Researcher: What surface of the Thermotoga flagellar assembly factor FliW does this 89-residue minibinder cover?

Target: MVYKTKLGEMEISDESIFTFEKGIPGFEHLRKFALVFPQETFPIGWLLSLEDPEVGLPVVDPKLVRADYDPVVPSEDLEEIEAENQEALLFFCVLTIPPGKPEKTTINLRAPIILNQKKKKGIQTILENEDYQLRHLLSEEMERSKTVV

Starting binder: SQDELIDADIEQHNKKAIQKGFLIIKEISGDIISLKLMRGDEVVQELAFLKDASDAEKIRMRKLLRLVVFLRVNMDDLIKLLGEAFENN

Folding the sequences together gives this model.
Amino acid sequence: MVYKTKLGEMEISDESIFTFEKGIPGFEHLRKFALVFPQETFPIGWLLSLEDPEVGLPVVDPKLVRADYDPVVPSEDLEEIEAENQEALLFFCVLTIPPGKPEKTTINLRAPIILNQKKKKGIQTILENEDYQLRHLLSEEMERSKTVV
Amino acid sequence: SQDELIDADIEQHNKKAIQKGFLIIKEISGDIISLKLMRGDEVVQELAFLKDASDAEKIRMRKLLRLVVFLRVNMDDLIKLLGEAFENN
């Protein structure tokens, strides 16, 4: 089906659509989102509102930049998306890419988007681990493997 | 092999990167391989991994290199293609 999105008009299959019953913080009124991975921006994915074409979030697999990412999802958030446990969930973290300053790109490791593929439900949770913050400089996270030396 | 694929990725990325004033180089120092995005003498971003790292780790490094190239080299072209999505981050 064709939708108007932040990335333009797109054909989106039902398998890519998730319901956020409480929306996302800052967009509590928007409930239907699609997760897409355009080849042009890979490995960046996009969580696109199907209800407001001005709303779309660039996301990335947090383990791409933080290989040891080990989130512990609060049980009430697991219940919200009807998950028995977090082992089958997908995790994506939002990037903030400042206009004209891509070197200052940050990743939000504290509040991942979690998706239940079976139930087609999502939520943005908030983790309590103090090692995860709202704004980690992406360039610094990418260089963490250098500390092996 | 993932090592051959890394080398191919570097060659492919450099085709456009050089036109934009960047260069991707691979440096080997002992057991460590570094992939560096250069702008003149400046190291814009460095990725490092062990020579004998797992295939999974090398695949991750290939994805990271693509992410770096996208953000630092190709983003203006993709803003044009994808409308203004990146301008409103």

Modeller: A largely hydrophobic patch including FliW's Pro43, Ile44, Leu64, Ile97 and Met142. The binder's second helix lies across it, while its third strand meets the target's C-terminal stretch. All structures and binding changes here come from computation, not measurement. Each candidate is built on and compared with the reference, the best design so far.

Researcher: What does p.Leu64Pro do?

Modeller: The binder's Leu64, in the second helix, rests against target Leu64, Val65 and Met142. The candidate is predicted to bind far more weakly. No reliable bound arrangement emerges, probably because proline disrupts the helix.

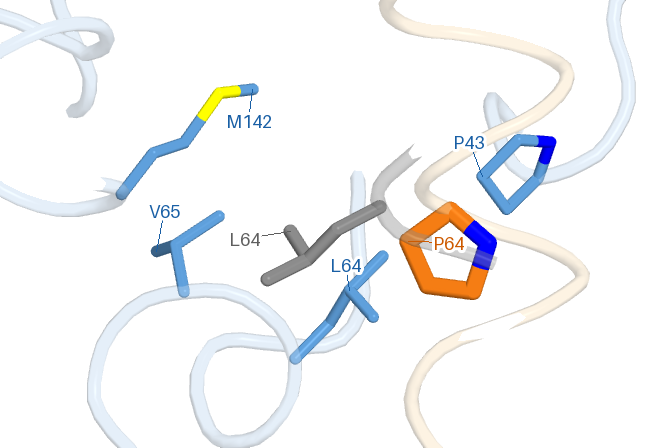
The p.Leu64Pro edit overlaid on the reference pose, with the old side chain gray, the new orange, and target Leu64, Val65 and Met142 blue. The close-ups each come from a single predicted structure, whose polar contacts are dashed; only those that persist from model to model count as bonds in the text.

Researcher: And p.Glu46Ser, on the third strand?

Modeller: Glu46 forms a salt bridge with target Lys146 and a backbone hydrogen bond to Glu143. Serine comes out far behind in the prediction. The backbone bond survives, but the bridge goes, as do binder Ala48's contacts, suggesting that the charge pair anchors this strand.

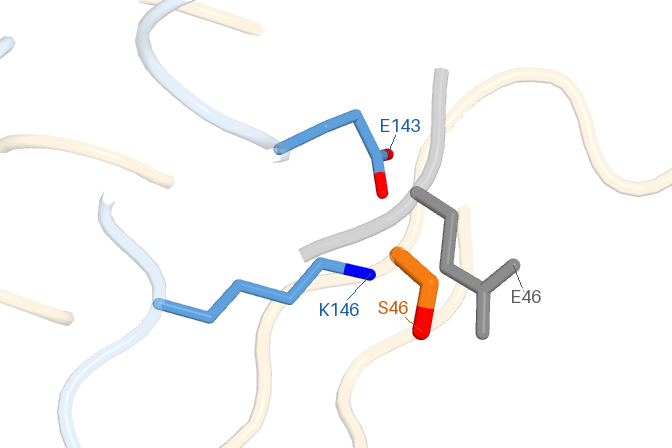
The p.Glu46Ser edit beside target Glu143 and Lys146.

Researcher: What about p.Leu67Ala?

Modeller: This helix leucine touches target Pro43, Ile44 and Met142. Shortening it is predicted to diminish binding greatly. The binder cannot be placed with confidence; alanine probably leaves a hollow in the hydrophobic center.

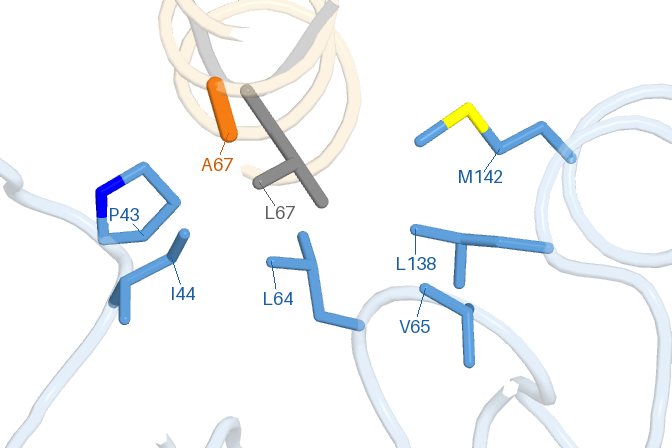
The p.Leu67Ala edit overlaid on the reference pose, near target Pro43, Ile44 and Met142.

Researcher: How does p.Phe86Tyr fare?

Modeller: Phe86, in a binder loop, has no consistent target partner. Predicted binding is about the same, so the reference stands. Tyrosine reaches target Ile97, apparently adding little.

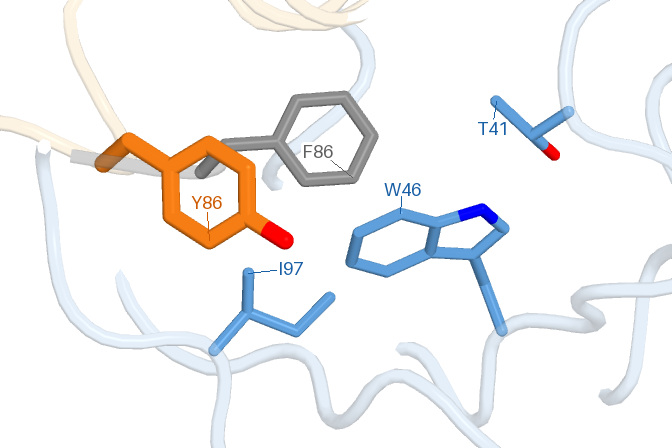
The p.Phe86Tyr edit with target Thr41, Trp46 and Ile97.

Researcher: What happens with p.Arg60Lys?

Modeller: From the helix, Arg60 hydrogen-bonds to target Leu64's backbone and lies against that residue and Ala67. The candidate is predicted to bind much more weakly. Lysine still touches Leu64 but loses the bond, so arginine's reach and branched tip seem to matter beyond its charge.

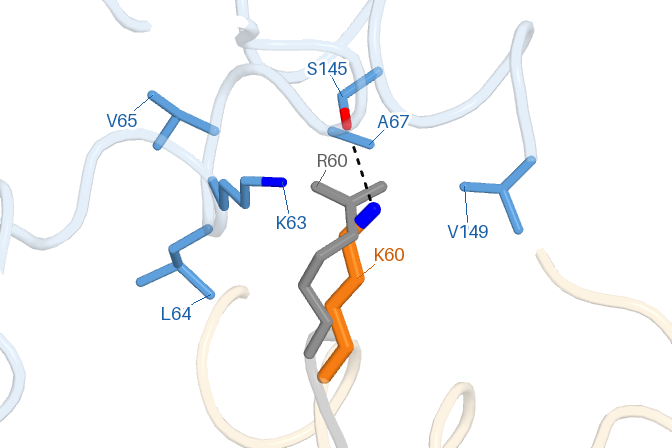
The p.Arg60Lys edit near target Leu64 and Ala67.

Researcher: And p.Met75His, farther along the helix?

Modeller: Met75 leans on target Ile97 and Pro102. Histidine is predicted to boost binding, and this candidate becomes the reference. It keeps Pro102 and hydrogen-bonds to the backbone of target Pro98 and Gly100, while binder Ile79 gains Pro99. A polar ring plausibly suits this loop's exposed backbone.

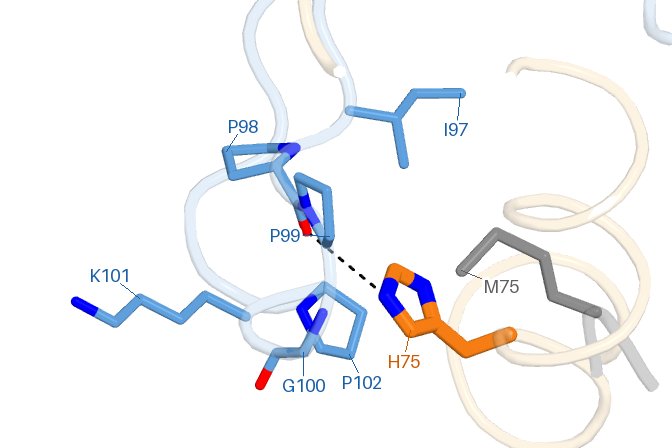
The p.Met75His edit beside target Pro98, Gly100 and Pro102.

Researcher: What does p.Arg60Glu do?

Modeller: Arg60 still engages target Leu64 and Ala67. Reversing its charge comes out far behind in the prediction. Glutamate only grazes Leu64, and several strand contacts vanish. It cannot donate a hydrogen bond to a backbone carbonyl, which likely contributes.

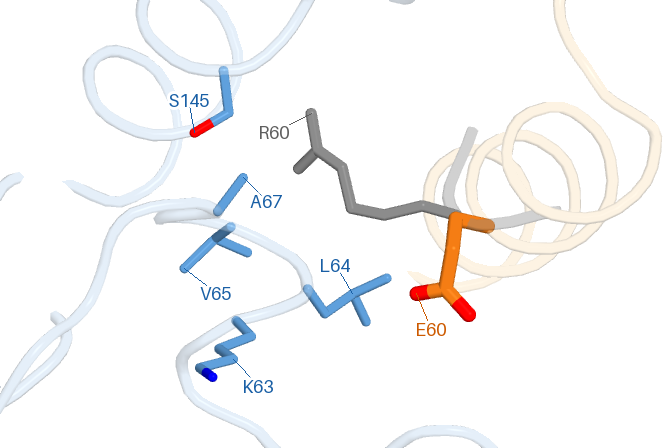
The p.Arg60Glu edit near target Leu64 and Ala67.

Researcher: How about p.Arg66Ala + p.Leu82Gly?

Modeller: Both are helix positions. Arg66 bonds to the backbone of target Gln39 and Phe42 and touches Phe42 and Pro43. Binder Leu82 contacts target Trp46, Pro58 and Ile97, its backbone bonding to Lys6. The prediction is roughly level, and neither edit is kept. Alanine retains only Phe42, and glycine brushes Lys6. New contacts elsewhere, including binder Leu67 with target Leu138, may compensate.

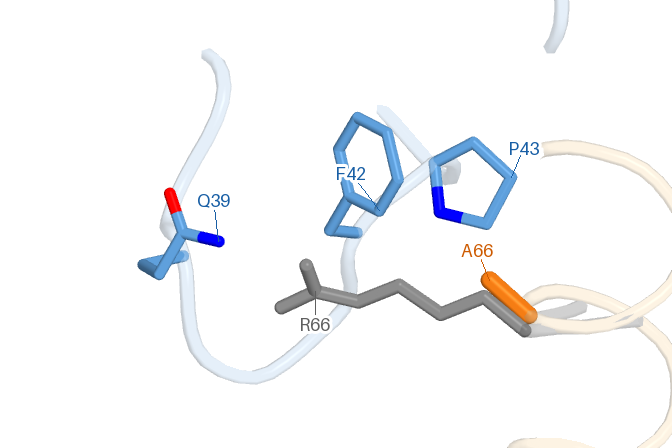
The p.Arg66Ala edit with target Gln39, Phe42 and Pro43.

Researcher: And p.Arg72Tyr + p.Leu78Trp?

Modeller: On the helix, Arg72 meets target Pro102 and Glu103, and Leu78 meets target Ile44, Trp46 and Ile97. The pair is predicted to bind more tightly, and both edits enter the reference. Tyrosine keeps arginine's partners, while tryptophan lies against target Glu40 and Thr41. Broad rings may cover these loops better, though neither edit can be credited alone.

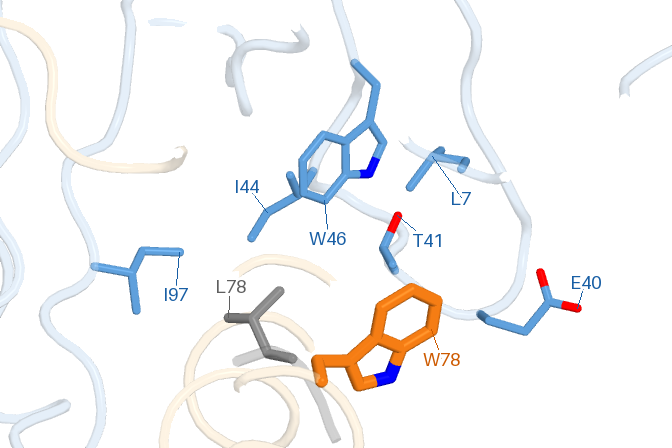
The p.Leu78Trp edit among target Glu40, Thr41, Ile44 and Trp46.

Researcher: What comes of p.Leu64Trp?

Modeller: Binder Leu64 now touches target Leu64 and Met142. Tryptophan is predicted to diminish binding. It adds target Val65 and a bond to Leu64's backbone, but binder Gln45 loses its hydrogen bonds to target Ser139 and Glu143. The bulk may displace the strand.

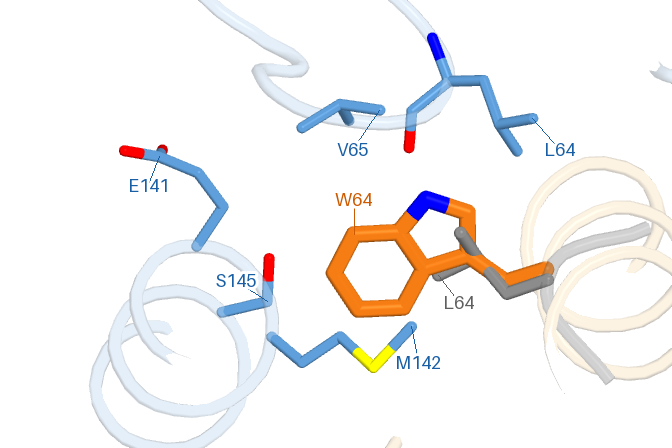
The p.Leu64Trp edit against target Leu64, Val65 and Met142.

Researcher: What about p.Glu46Tyr + p.Glu57Tyr?

Modeller: Glu46 pairs with target Lys146; Glu57, on the binder's helix, has no lasting contact. The candidate comes out far behind in the prediction. Tyr46 hydrogen-bonds to Lys146 and Tyr57 reaches target Val149, but the salt bridge and binder Gln45's bonds disappear. Losing the charge pair is a plausible cause, though the edits are not separated.

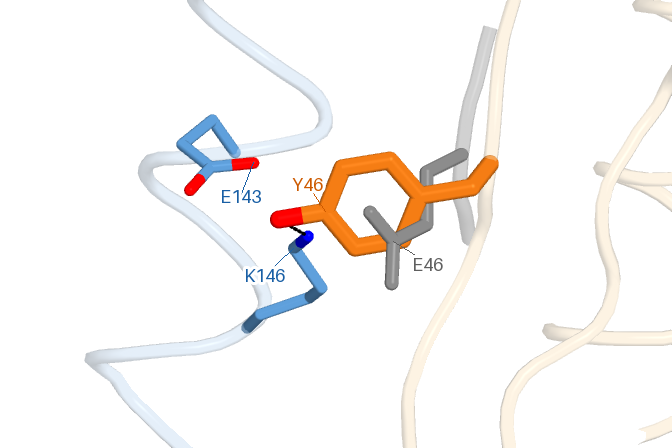
The p.Glu46Tyr edit beside target Glu143 and Lys146.

Researcher: And p.Glu46Pro + p.Arg66Met?

Modeller: The old residues supply the bridge to target Lys146 and the bonds to Gln39 and Phe42. This pair is predicted to bind more weakly. Proline scarcely reaches target Glu143, and methionine keeps only its contact with Phe42. Since an earlier candidate tolerates losing Arg66, proline in the strand is the likelier cause.

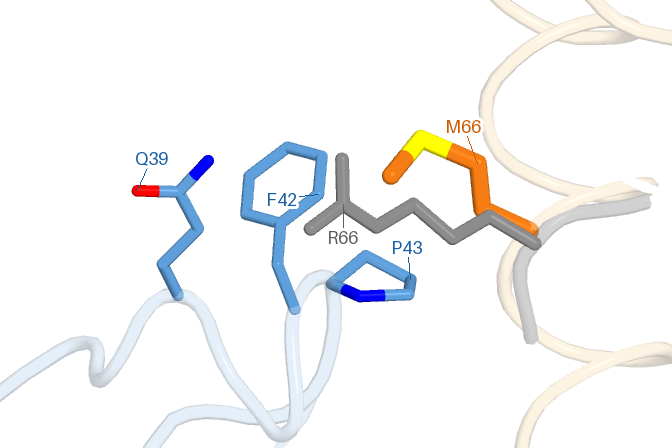
The p.Arg66Met edit with target Gln39, Phe42 and Pro43.

Researcher: How does p.Glu57Phe fare?

Modeller: Glu57 has no regular target partner. The edit is predicted to diminish binding. Phenylalanine skims target Ser145, while binder Gln45 loses its bonds and His75 loses target Pro102. The local contacts do not explain those distant losses.

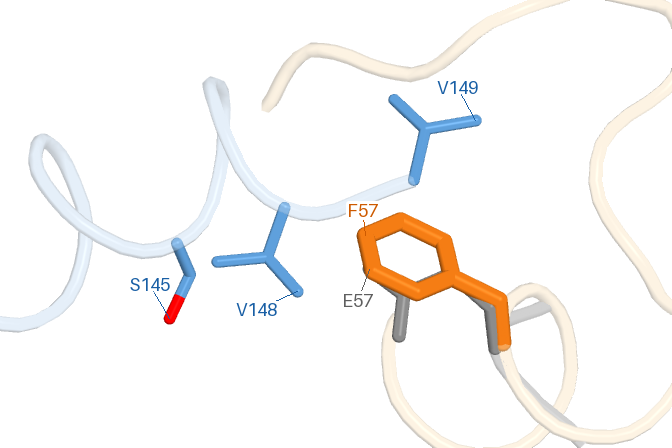
The p.Glu57Phe edit near target Ser145, Val148 and Val149.

Researcher: What does p.Arg66Ala + p.Phe86Tyr do?

Modeller: Arg66 bonds to target Gln39 and Phe42, and binder Phe86 now rests on target Trp46, Pro58 and Ile97. Predicted binding hardly changes, and the reference stays. Alanine touches Phe42; tyrosine bonds to target Lys6 and touches Leu57. Both positions again look tolerant.

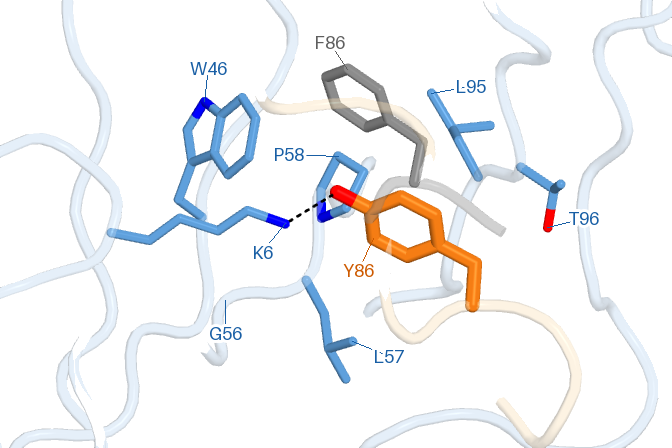
The p.Phe86Tyr edit near target Lys6 and Leu57, with the old binder overlaid on the new pose.

Researcher: And p.Phe70Val?

Modeller: This helix phenylalanine covers target Thr41 and Ile44. Valine comes out ahead in the prediction and joins the reference. It touches only Thr41, but binder Trp78 gains Ile44 and binder Leu71 gains target Pro102. The smaller side chain may let its neighbors settle closer.

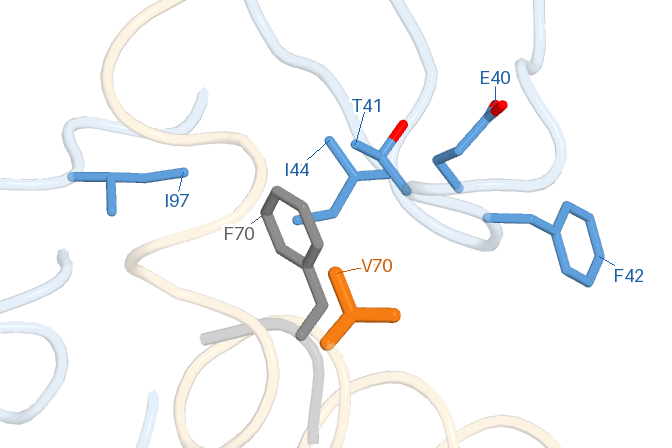
The p.Phe70Val edit beside target Thr41 and Ile44.

Researcher: What happens with p.His75Leu?

Modeller: His75 bonds to target Gly100's backbone and touches Pro102. The candidate is predicted to bind more weakly. Leucine merely grazes target Ile97, and binder Leu71 and Trp78 lose contacts. As with methionine, a nonpolar side chain seems less suited to this loop.

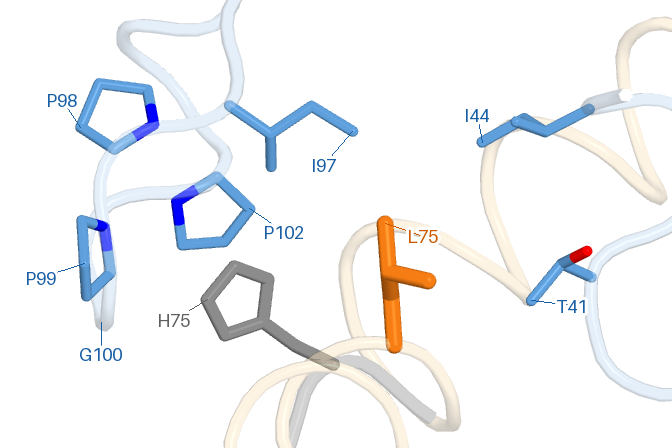
The p.His75Leu edit near target Ile97, Gly100 and Pro102.

Researcher: How about p.Glu46Asp?

Modeller: Glu46 lies against target Lys146 in a salt bridge. The prediction is about even, so glutamate stays. Aspartate preserves the bridge, suggesting that charge matters more here than length.

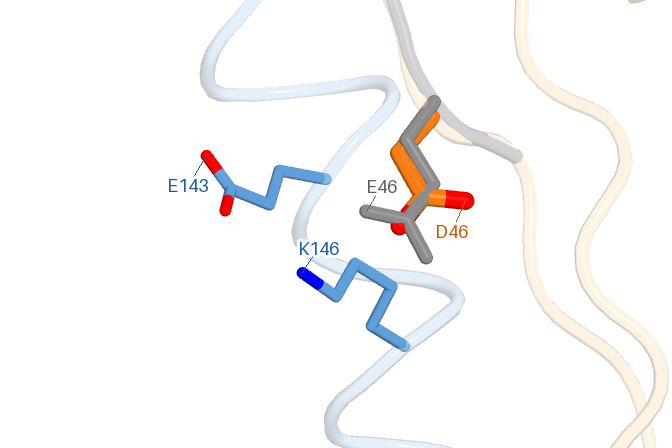
The p.Glu46Asp edit beside target Glu143 and Lys146.

Researcher: Which design is best overall?

Modeller: The one carrying p.Phe70Val + p.Arg72Tyr + p.Met75His + p.Leu78Trp. It is predicted to bind far more tightly than the start, with a confidently modelled interface.

Its sequence: SQDELIDADIEQHNKKAIQKGFLIIKEISGDIISLKLMRGDEVVQELAFLKDASDAEKIRMRKLLRLVVVLYVNHDDWIKLLGEAFENN

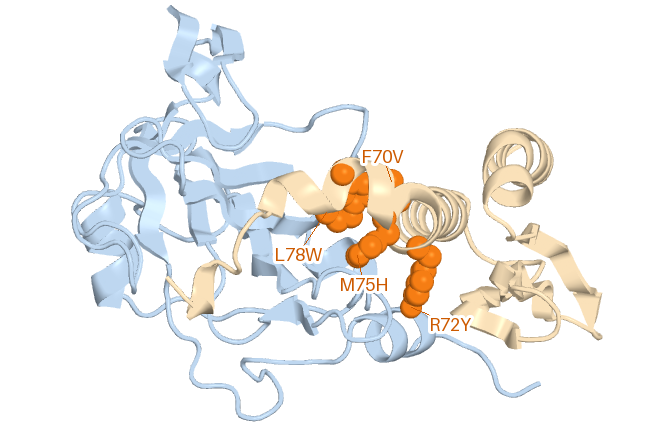
The whole final complex, with the target pale blue, the binder pale orange and side chains that differ from the start as orange spheres.

Researcher: What does FliW want from a binder?

Modeller: The predictions favor an intact helix with leucines at binder positions 64 and 67, facing the hydrophobic patch around target Met142. Around them they favor specific polar partners: arginine at 60 for target Leu64's backbone, histidine at 75 for the loop around target Gly100, and an acid at 46 for target Lys146. They also prefer valine to phenylalanine at 70, alongside tyrosine at 72 and tryptophan at 78, those two judged only together. Binder positions 66 and 86 appear more forgiving.

They disfavor proline or tryptophan at 64, alanine at 67, lysine or glutamate at 60, leucine at 75, aromatics at 57 and losing the charge at 46. An added contact is no guarantee of a predicted gain, particularly when the binder's third strand loses its hydrogen bonds in exchange.